# Shaping a nanobody against Coenzyme PQQ synthesis protein D

A phenylalanine sits in a loop of Coenzyme PQQ synthesis protein D, from the Terrabacteria group, just ahead of a strand with backbone groups available for pairing. Loop, strand and nearby helices form the site for a 120-residue nanobody. All structures and effects described here are computed predictions, untested by experiment.

Target: MKIKIKEGFLLRKVAGDHVVVPVGEAGKVFHGMIRLNDTGAFLWEQCRKETTKEQVLQAMAEKYEVDESVAADDLDRFLQQLRNAEILEETNE

Starting binder: QVQLVESGGGMVQPGGSLRLSCAASGFLYNVSYESWVRRAPGKGPEWVSVINLRTGETSYADSVEGRFTISRDNAKNTLYLQMNSLKPEDTALYYCAREVVDKGLSIIYWGQGTQVTVSS

Numbering runs sequentially along each chain, not by an antibody scheme. Binder Gly104, Ser106 and Ile108 in CDR3, with framework Trp110, make backbone hydrogen bonds to target Asn37, Arg35, Met33 and His31, respectively. Between them, Leu105 reaches target Phe78, while Ile107 and Tyr109 meet the target's loop phenylalanine, Phe30.

Each mutant is built on and compared with the template, the best design so far. Substitutions always refer to the binder.

## p.Asp102Lys + p.Ile107Pro

Together, p.Asp102Lys + p.Ile107Pro make predicted binding much weaker, and no reliable complex emerges. In the template, Asp102 forms a salt bridge with target Arg77, and Ile107 rests against target Phe30, Ile34 and Gln81. Lysine could repel the arginine and proline could distort the paired backbone, but their effects cannot be separated.

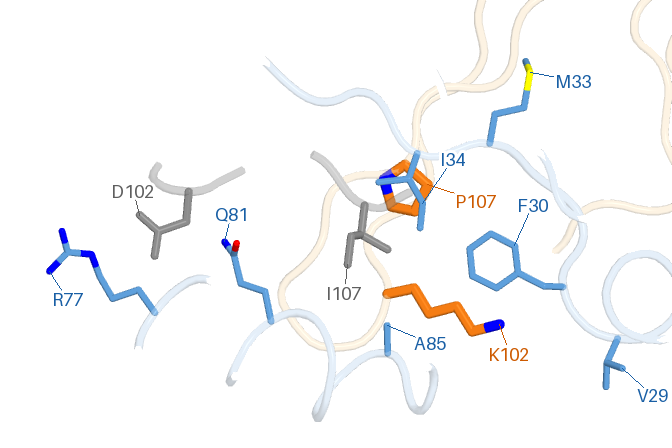
The p.Asp102Lys + p.Ile107Pro sites, with old side chains gray, new ones orange and target residues, including Phe30, Ile34 and Arg77, blue. Only one of the repeated predictions is pictured each time, with dashes for its possible hydrogen bonds; the text counts only contacts that most of the models share.

## p.Tyr109Glu

The model suggests that p.Tyr109Glu leaves affinity far lower than before, with no dependable placement of the binder. Tyr109 lies against target Phe30 and Ala85, a nonpolar surface that probably cannot compensate a carboxylate for losing its surrounding water.

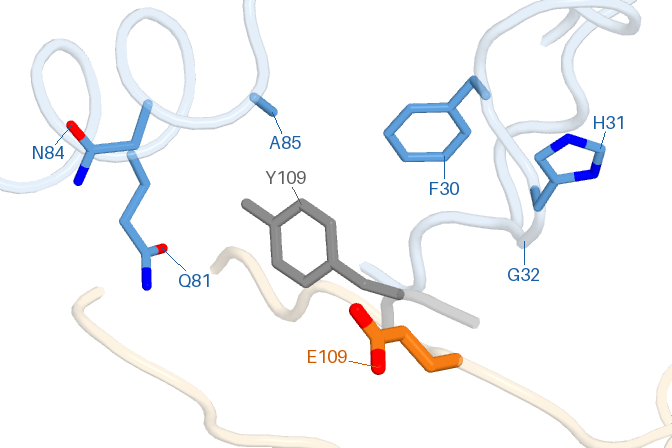
The p.Tyr109Glu site with target Phe30 and Ala85.

## p.Gly104Ala

The p.Gly104Ala mutant is predicted to bind much more strongly than the template, and replaces it. The backbone bond to target Asn37 persists, and the methyl adds no contact that explains the gain, though it may restrain a flexible backbone. Nearby, binder Lys103 gains a backbone hydrogen bond to target Asn37 and moves clear of the like-charged target Arg77.

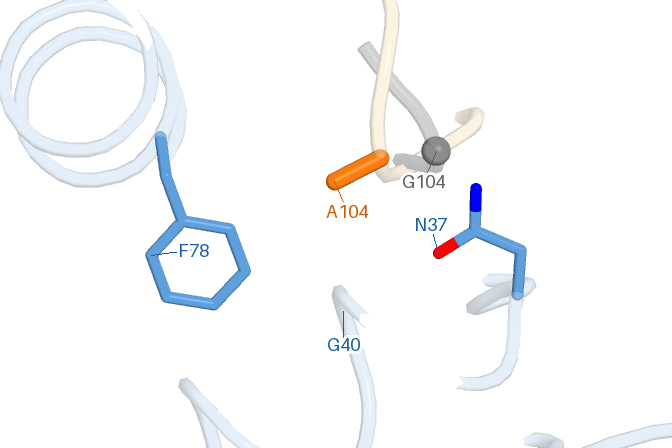
The p.Gly104Ala site with target Asn37, Gly40 and Phe78.

## p.Ile107Asn + p.Tyr109Leu

Predicted affinity after p.Ile107Asn + p.Tyr109Leu is greatly reduced, and the binding geometry becomes uncertain. Both original side chains touch target Phe30. A polar amide in this hydrophobic setting, the loss of the tyrosine ring, or both could be responsible.

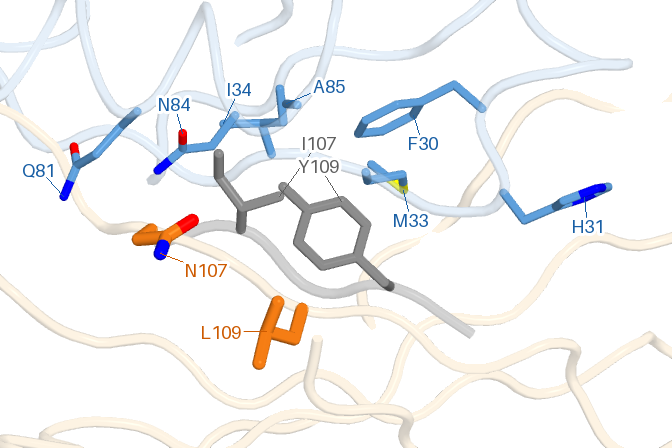
The p.Ile107Asn + p.Tyr109Leu sites with target Phe30, Ile34 and Ala85.

## p.Leu105Lys + p.Tyr109Arg

Combining p.Leu105Lys + p.Tyr109Arg makes computed binding far weaker, leaving no trustworthy arrangement to inspect. In the template, Leu105 nestles among target Ile34, Phe78 and Gln81, while Tyr109 covers target Phe30 and Ala85. Both substitutions bring positive charge to largely nonpolar surfaces, where burial is probably costly.

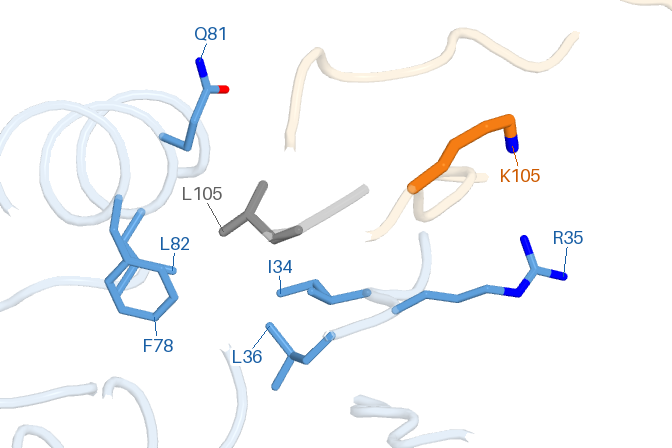
The p.Leu105Lys site, overlaid on the template's pose, with target Ile34, Phe78 and Gln81.

## p.Val100Asn + p.Lys103Asn

According to the model, p.Val100Asn + p.Lys103Asn leaves affinity lower than before. CDR3 position 100 only grazes target Gln81 either way. Binder Asn103 keeps the backbone bond to target Asn37 but loses lysine's packing and salt bridge with target Asp74. That loss is a plausible cause, though it is not tested alone.

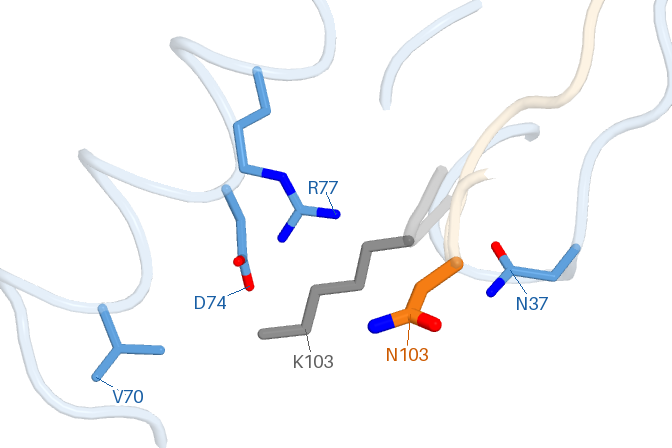
The p.Lys103Asn site with target Asn37, Asp74 and Arg77.

## p.Val100Ile + p.Ser106Val

The p.Val100Ile + p.Ser106Val mutant is a stronger predicted binder than the template, and both substitutions are carried forward. Local contacts do not explain why: Ile100 still brushes target Gln81, and Val106 keeps the backbone pairing with target Arg35. Elsewhere, binder Gln1 gains contact with target Val29. Valine's preference for an extended strand may contribute.

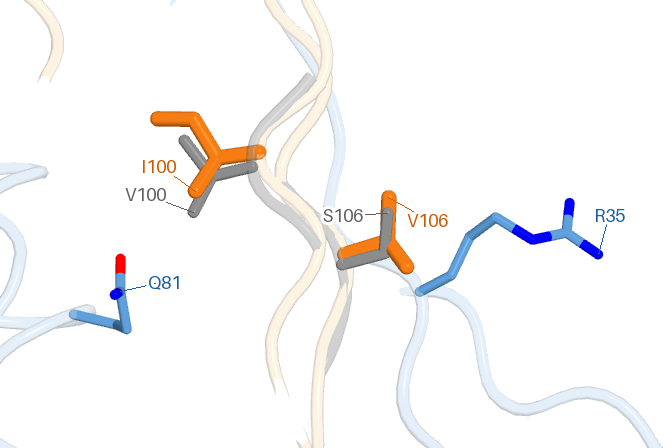
The p.Val100Ile + p.Ser106Val sites with target Arg35 and Gln81.

## p.Ile107Ser + p.Tyr109His

Expected affinity after p.Ile107Ser + p.Tyr109His is sharply reduced, and the binder cannot be placed with confidence. Serine offers little to replace isoleucine's packing against target Phe30, Ile34 and Gln81, and histidine is smaller and more polar than tyrosine. Together they probably cover the hydrophobic patch poorly.

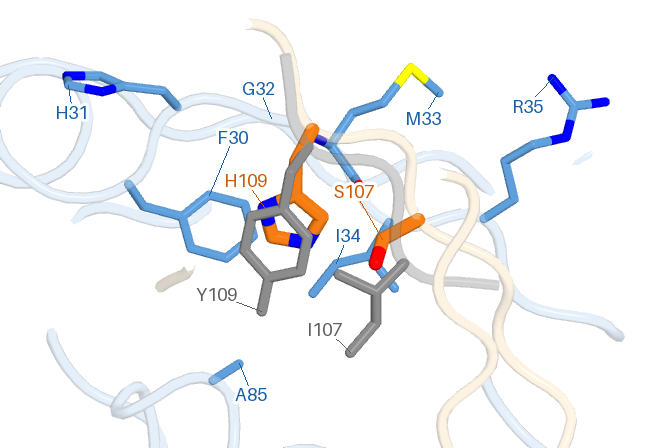
The p.Ile107Ser + p.Tyr109His sites, overlaid on the template's pose, with target Phe30, Ile34 and Ala85.

## p.Ala104Tyr + p.Ile107Val

Introducing p.Ala104Tyr + p.Ile107Val makes predicted binding stronger, and this mutant becomes the template. Tyr104 retains the backbone bond to target Asn37, packs against target Thr39, Leu43 and Asp74, and hydrogen-bonds to that aspartate. Val107 holds target Phe30 and Ile34 but releases Gln81. The tyrosine's added contacts suggest an explanation, although neither substitution is isolated.

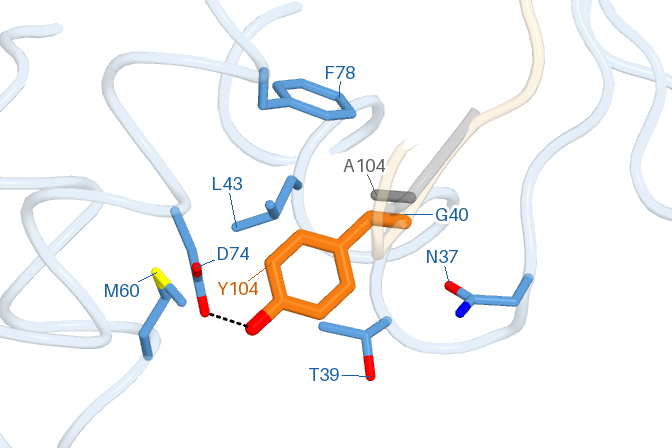
The p.Ala104Tyr site with target Thr39, Leu43 and Asp74.

## p.Leu105Ile + p.Ile108Val

The model suggests that p.Leu105Ile + p.Ile108Val leaves affinity about where it was, so the template stays. Ile105 keeps leucine's partners and adds target Leu36, while Val108 preserves both packing and backbone pairing with target Met33. These similar aliphatic side chains appear to do much the same job.

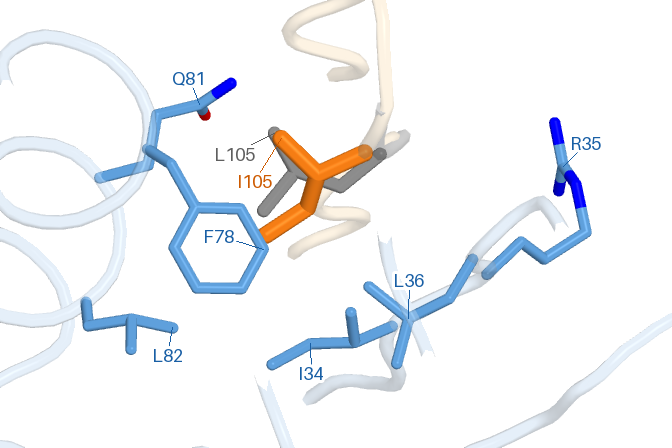
The p.Leu105Ile site with target Ile34, Leu36 and Phe78.

## p.Lys103Ser + p.Tyr109Ile

The p.Lys103Ser + p.Tyr109Ile mutant is modelled as a far weaker binder than the template. Ser103 loses the salt bridge to target Asp74, and Ile109 reaches target Phe30 but not Ala85. Binder Val107 also slips off target Phe30, so the penalty may arise at both ends of the paired segment.

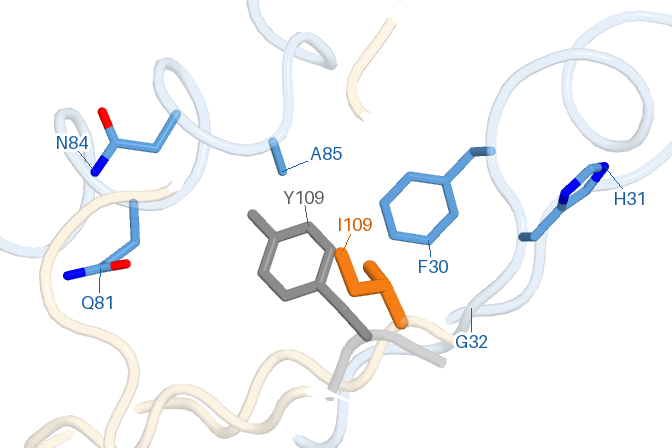
The p.Tyr109Ile site with target Phe30 and Ala85.

## p.Leu105Ile

Computed affinity after p.Leu105Ile alone is essentially unchanged, and the template keeps leucine. Isoleucine again touches target Leu36 as well as Ile34, Phe78 and Gln81. Extra contacts need not improve a prediction, perhaps because leucine already fills this space adequately.

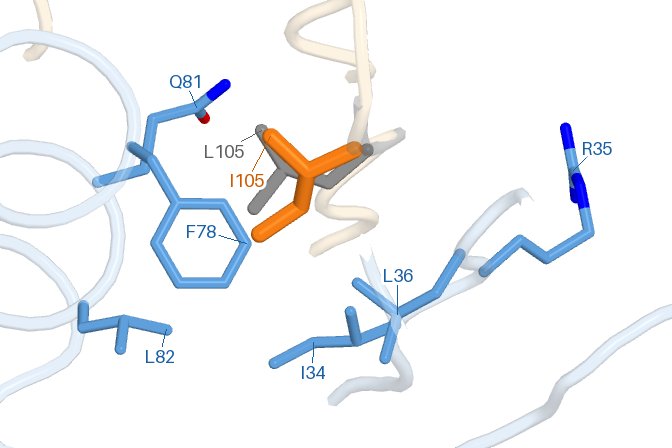
The p.Leu105Ile site with target Leu36, Phe78 and Gln81.

## p.Val107Phe

The p.Val107Phe substitution makes predicted binding weaker. The ring keeps target Phe30 and Ile34 and extends to target Gln81, Leu82, Ala85 and Ile87. However, binder Leu105, Val106 and Tyr109 lose packing with target Ile34, Arg35 and Ala85, respectively. The bulky side chain seems to gain its contacts at its neighbours' expense.

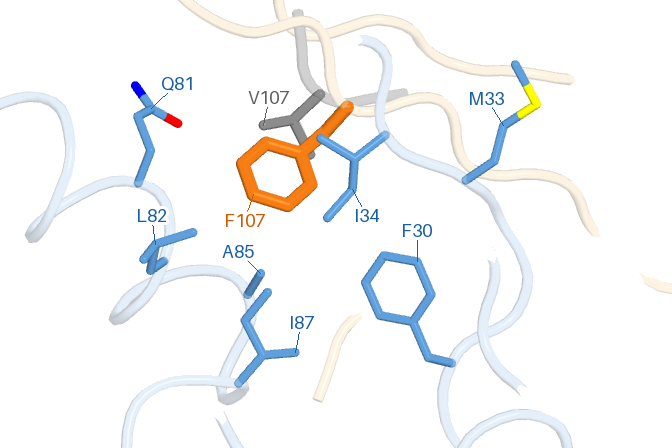
The p.Val107Phe site with target Phe30, Ile34, Leu82 and Ile87.

## p.Glu99Tyr

In the model, p.Glu99Tyr leaves affinity roughly where it was, and it is not retained. CDR3 Glu99 forms a salt bridge with target Arg35 in the starting design but hardly reaches it in the current template. Tyrosine finds no lasting partner, so apparently little is lost or gained.

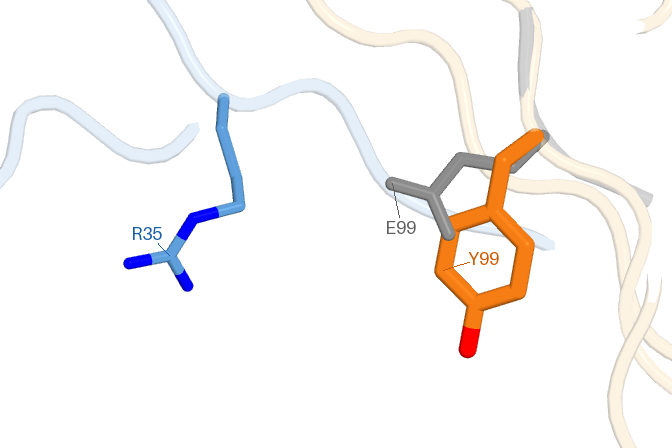
The p.Glu99Tyr site with target Arg35.

## p.Phe27Tyr

The p.Phe27Tyr mutant is much like the template in predicted binding, so phenylalanine stays. This CDR1 position touches target Asn84 in the starting design, but now neither ring makes a consistent contact. The added hydroxyl presumably has nothing on the target to engage.

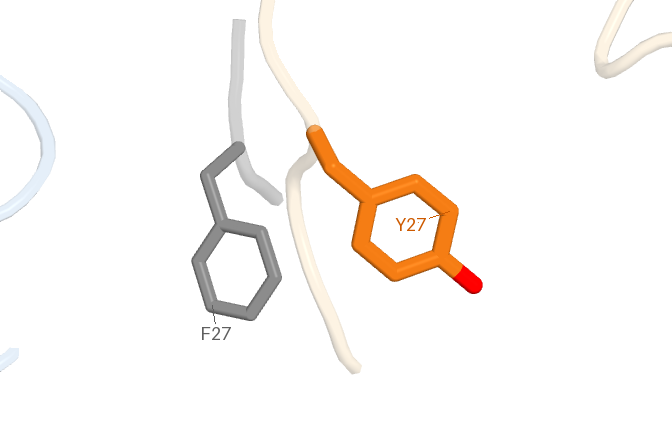
The p.Phe27Tyr site, with no target residue close enough to draw.

## p.Lys103Leu + p.Tyr109Val

Predicted affinity after p.Lys103Leu + p.Tyr109Val is reduced. Leu103 still lies against target Asp74 but cannot form a salt bridge, while Val109 keeps target Phe30 and loses Ala85. Either loss could matter, and new contacts between binder Asp102 and target Gln81 do not appear to compensate.

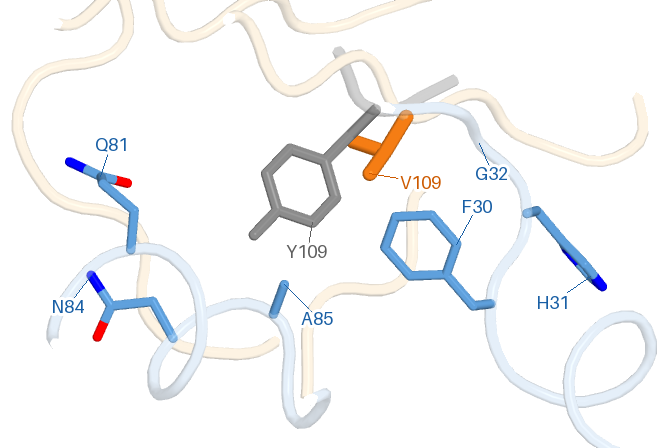
The p.Tyr109Val site with target Phe30 and Ala85.

## p.Tyr109Met

On its own, p.Tyr109Met makes modelled binding weaker. Methionine touches target Phe30 but gives up Ala85, with no contact changes elsewhere. Hydrophobicity alone therefore seems insufficient: a broad, rigid ring probably spans these target residues better than a flexible chain.

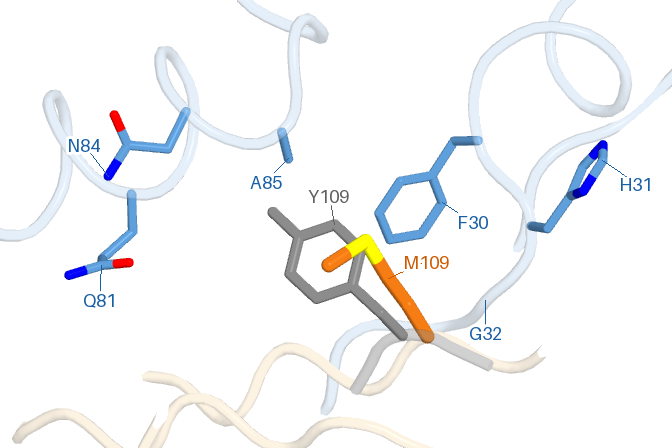
The p.Tyr109Met site with target Phe30 and Ala85.

## p.Leu105Met

The model suggests that p.Leu105Met leaves affinity about where it was, and leucine is kept. Methionine maintains contact with target Ile34, Phe78 and Gln81 and adds Leu36 and Leu82. As with isoleucine, this pocket seems tolerant of shape among nonpolar side chains of similar size.

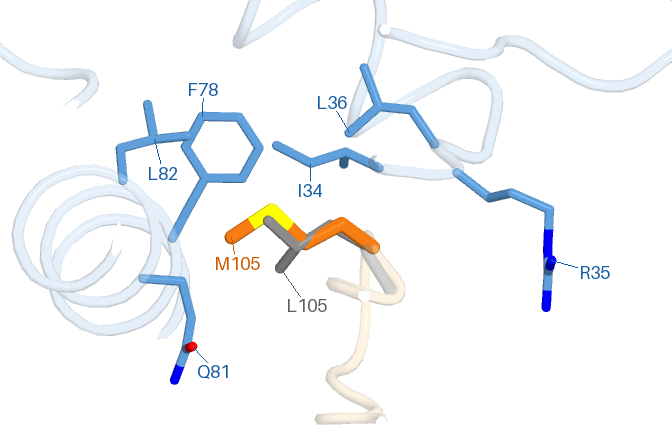
The p.Leu105Met site with target Ile34, Leu36, Phe78 and Leu82.

## The final template

The best design overall carries p.Val100Ile + p.Gly104Tyr + p.Ser106Val + p.Ile107Val, with position 104 changed by way of alanine. Its interface is confidently modelled, and its predicted binding is much stronger than the starting design's.

Final binder: QVQLVESGGGMVQPGGSLRLSCAASGFLYNVSYESWVRRAPGKGPEWVSVINLRTGETSYADSVEGRFTISRDNAKNTLYLQMNSLKPEDTALYYCAREIVDKYLVVIYWGQGTQVTVSS

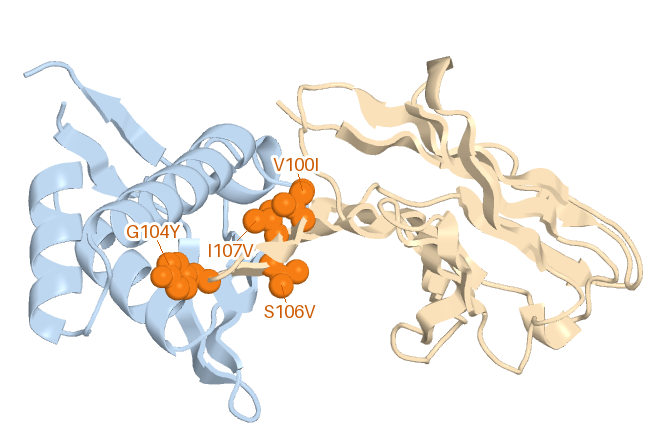
The whole final complex, with the target pale blue, the binder pale orange and side chains that differ from the start as orange spheres.

## What this target wants from a binder

The predictions favor an extended segment whose backbone, at binder positions 104, 106, 108 and 110, pairs with the target from Asn37 to His31. At binder position 104, alanine is strongly preferred to glycine. Tyrosine there reaches target Thr39, Leu43 and Asp74, though its benefit is seen only alongside binder Val107. Binder Ile100 and Val106 are likewise supported only as a pair.

For the target's hydrophobic surface, the predictions favor a medium nonpolar side chain at binder position 105, where leucine, isoleucine and methionine perform alike. They favor a compact, branched valine or isoleucine at 107, and tyrosine at 109 across target Phe30 and Ala85. They also support keeping binder Asp102 opposite target Arg77 and binder Lys103 opposite target Asp74, although that evidence comes entirely from double substitutions. Tyrosine at binder position 27 or 99 makes little difference.

The clearest choices to avoid are phenylalanine at 107 and replacement of binder Tyr109, especially by glutamate. Double substitutions also caution against charge at 105 and proline or polar residues at 107. Throughout, the predictions favor side chains that fit without disturbing their neighbours.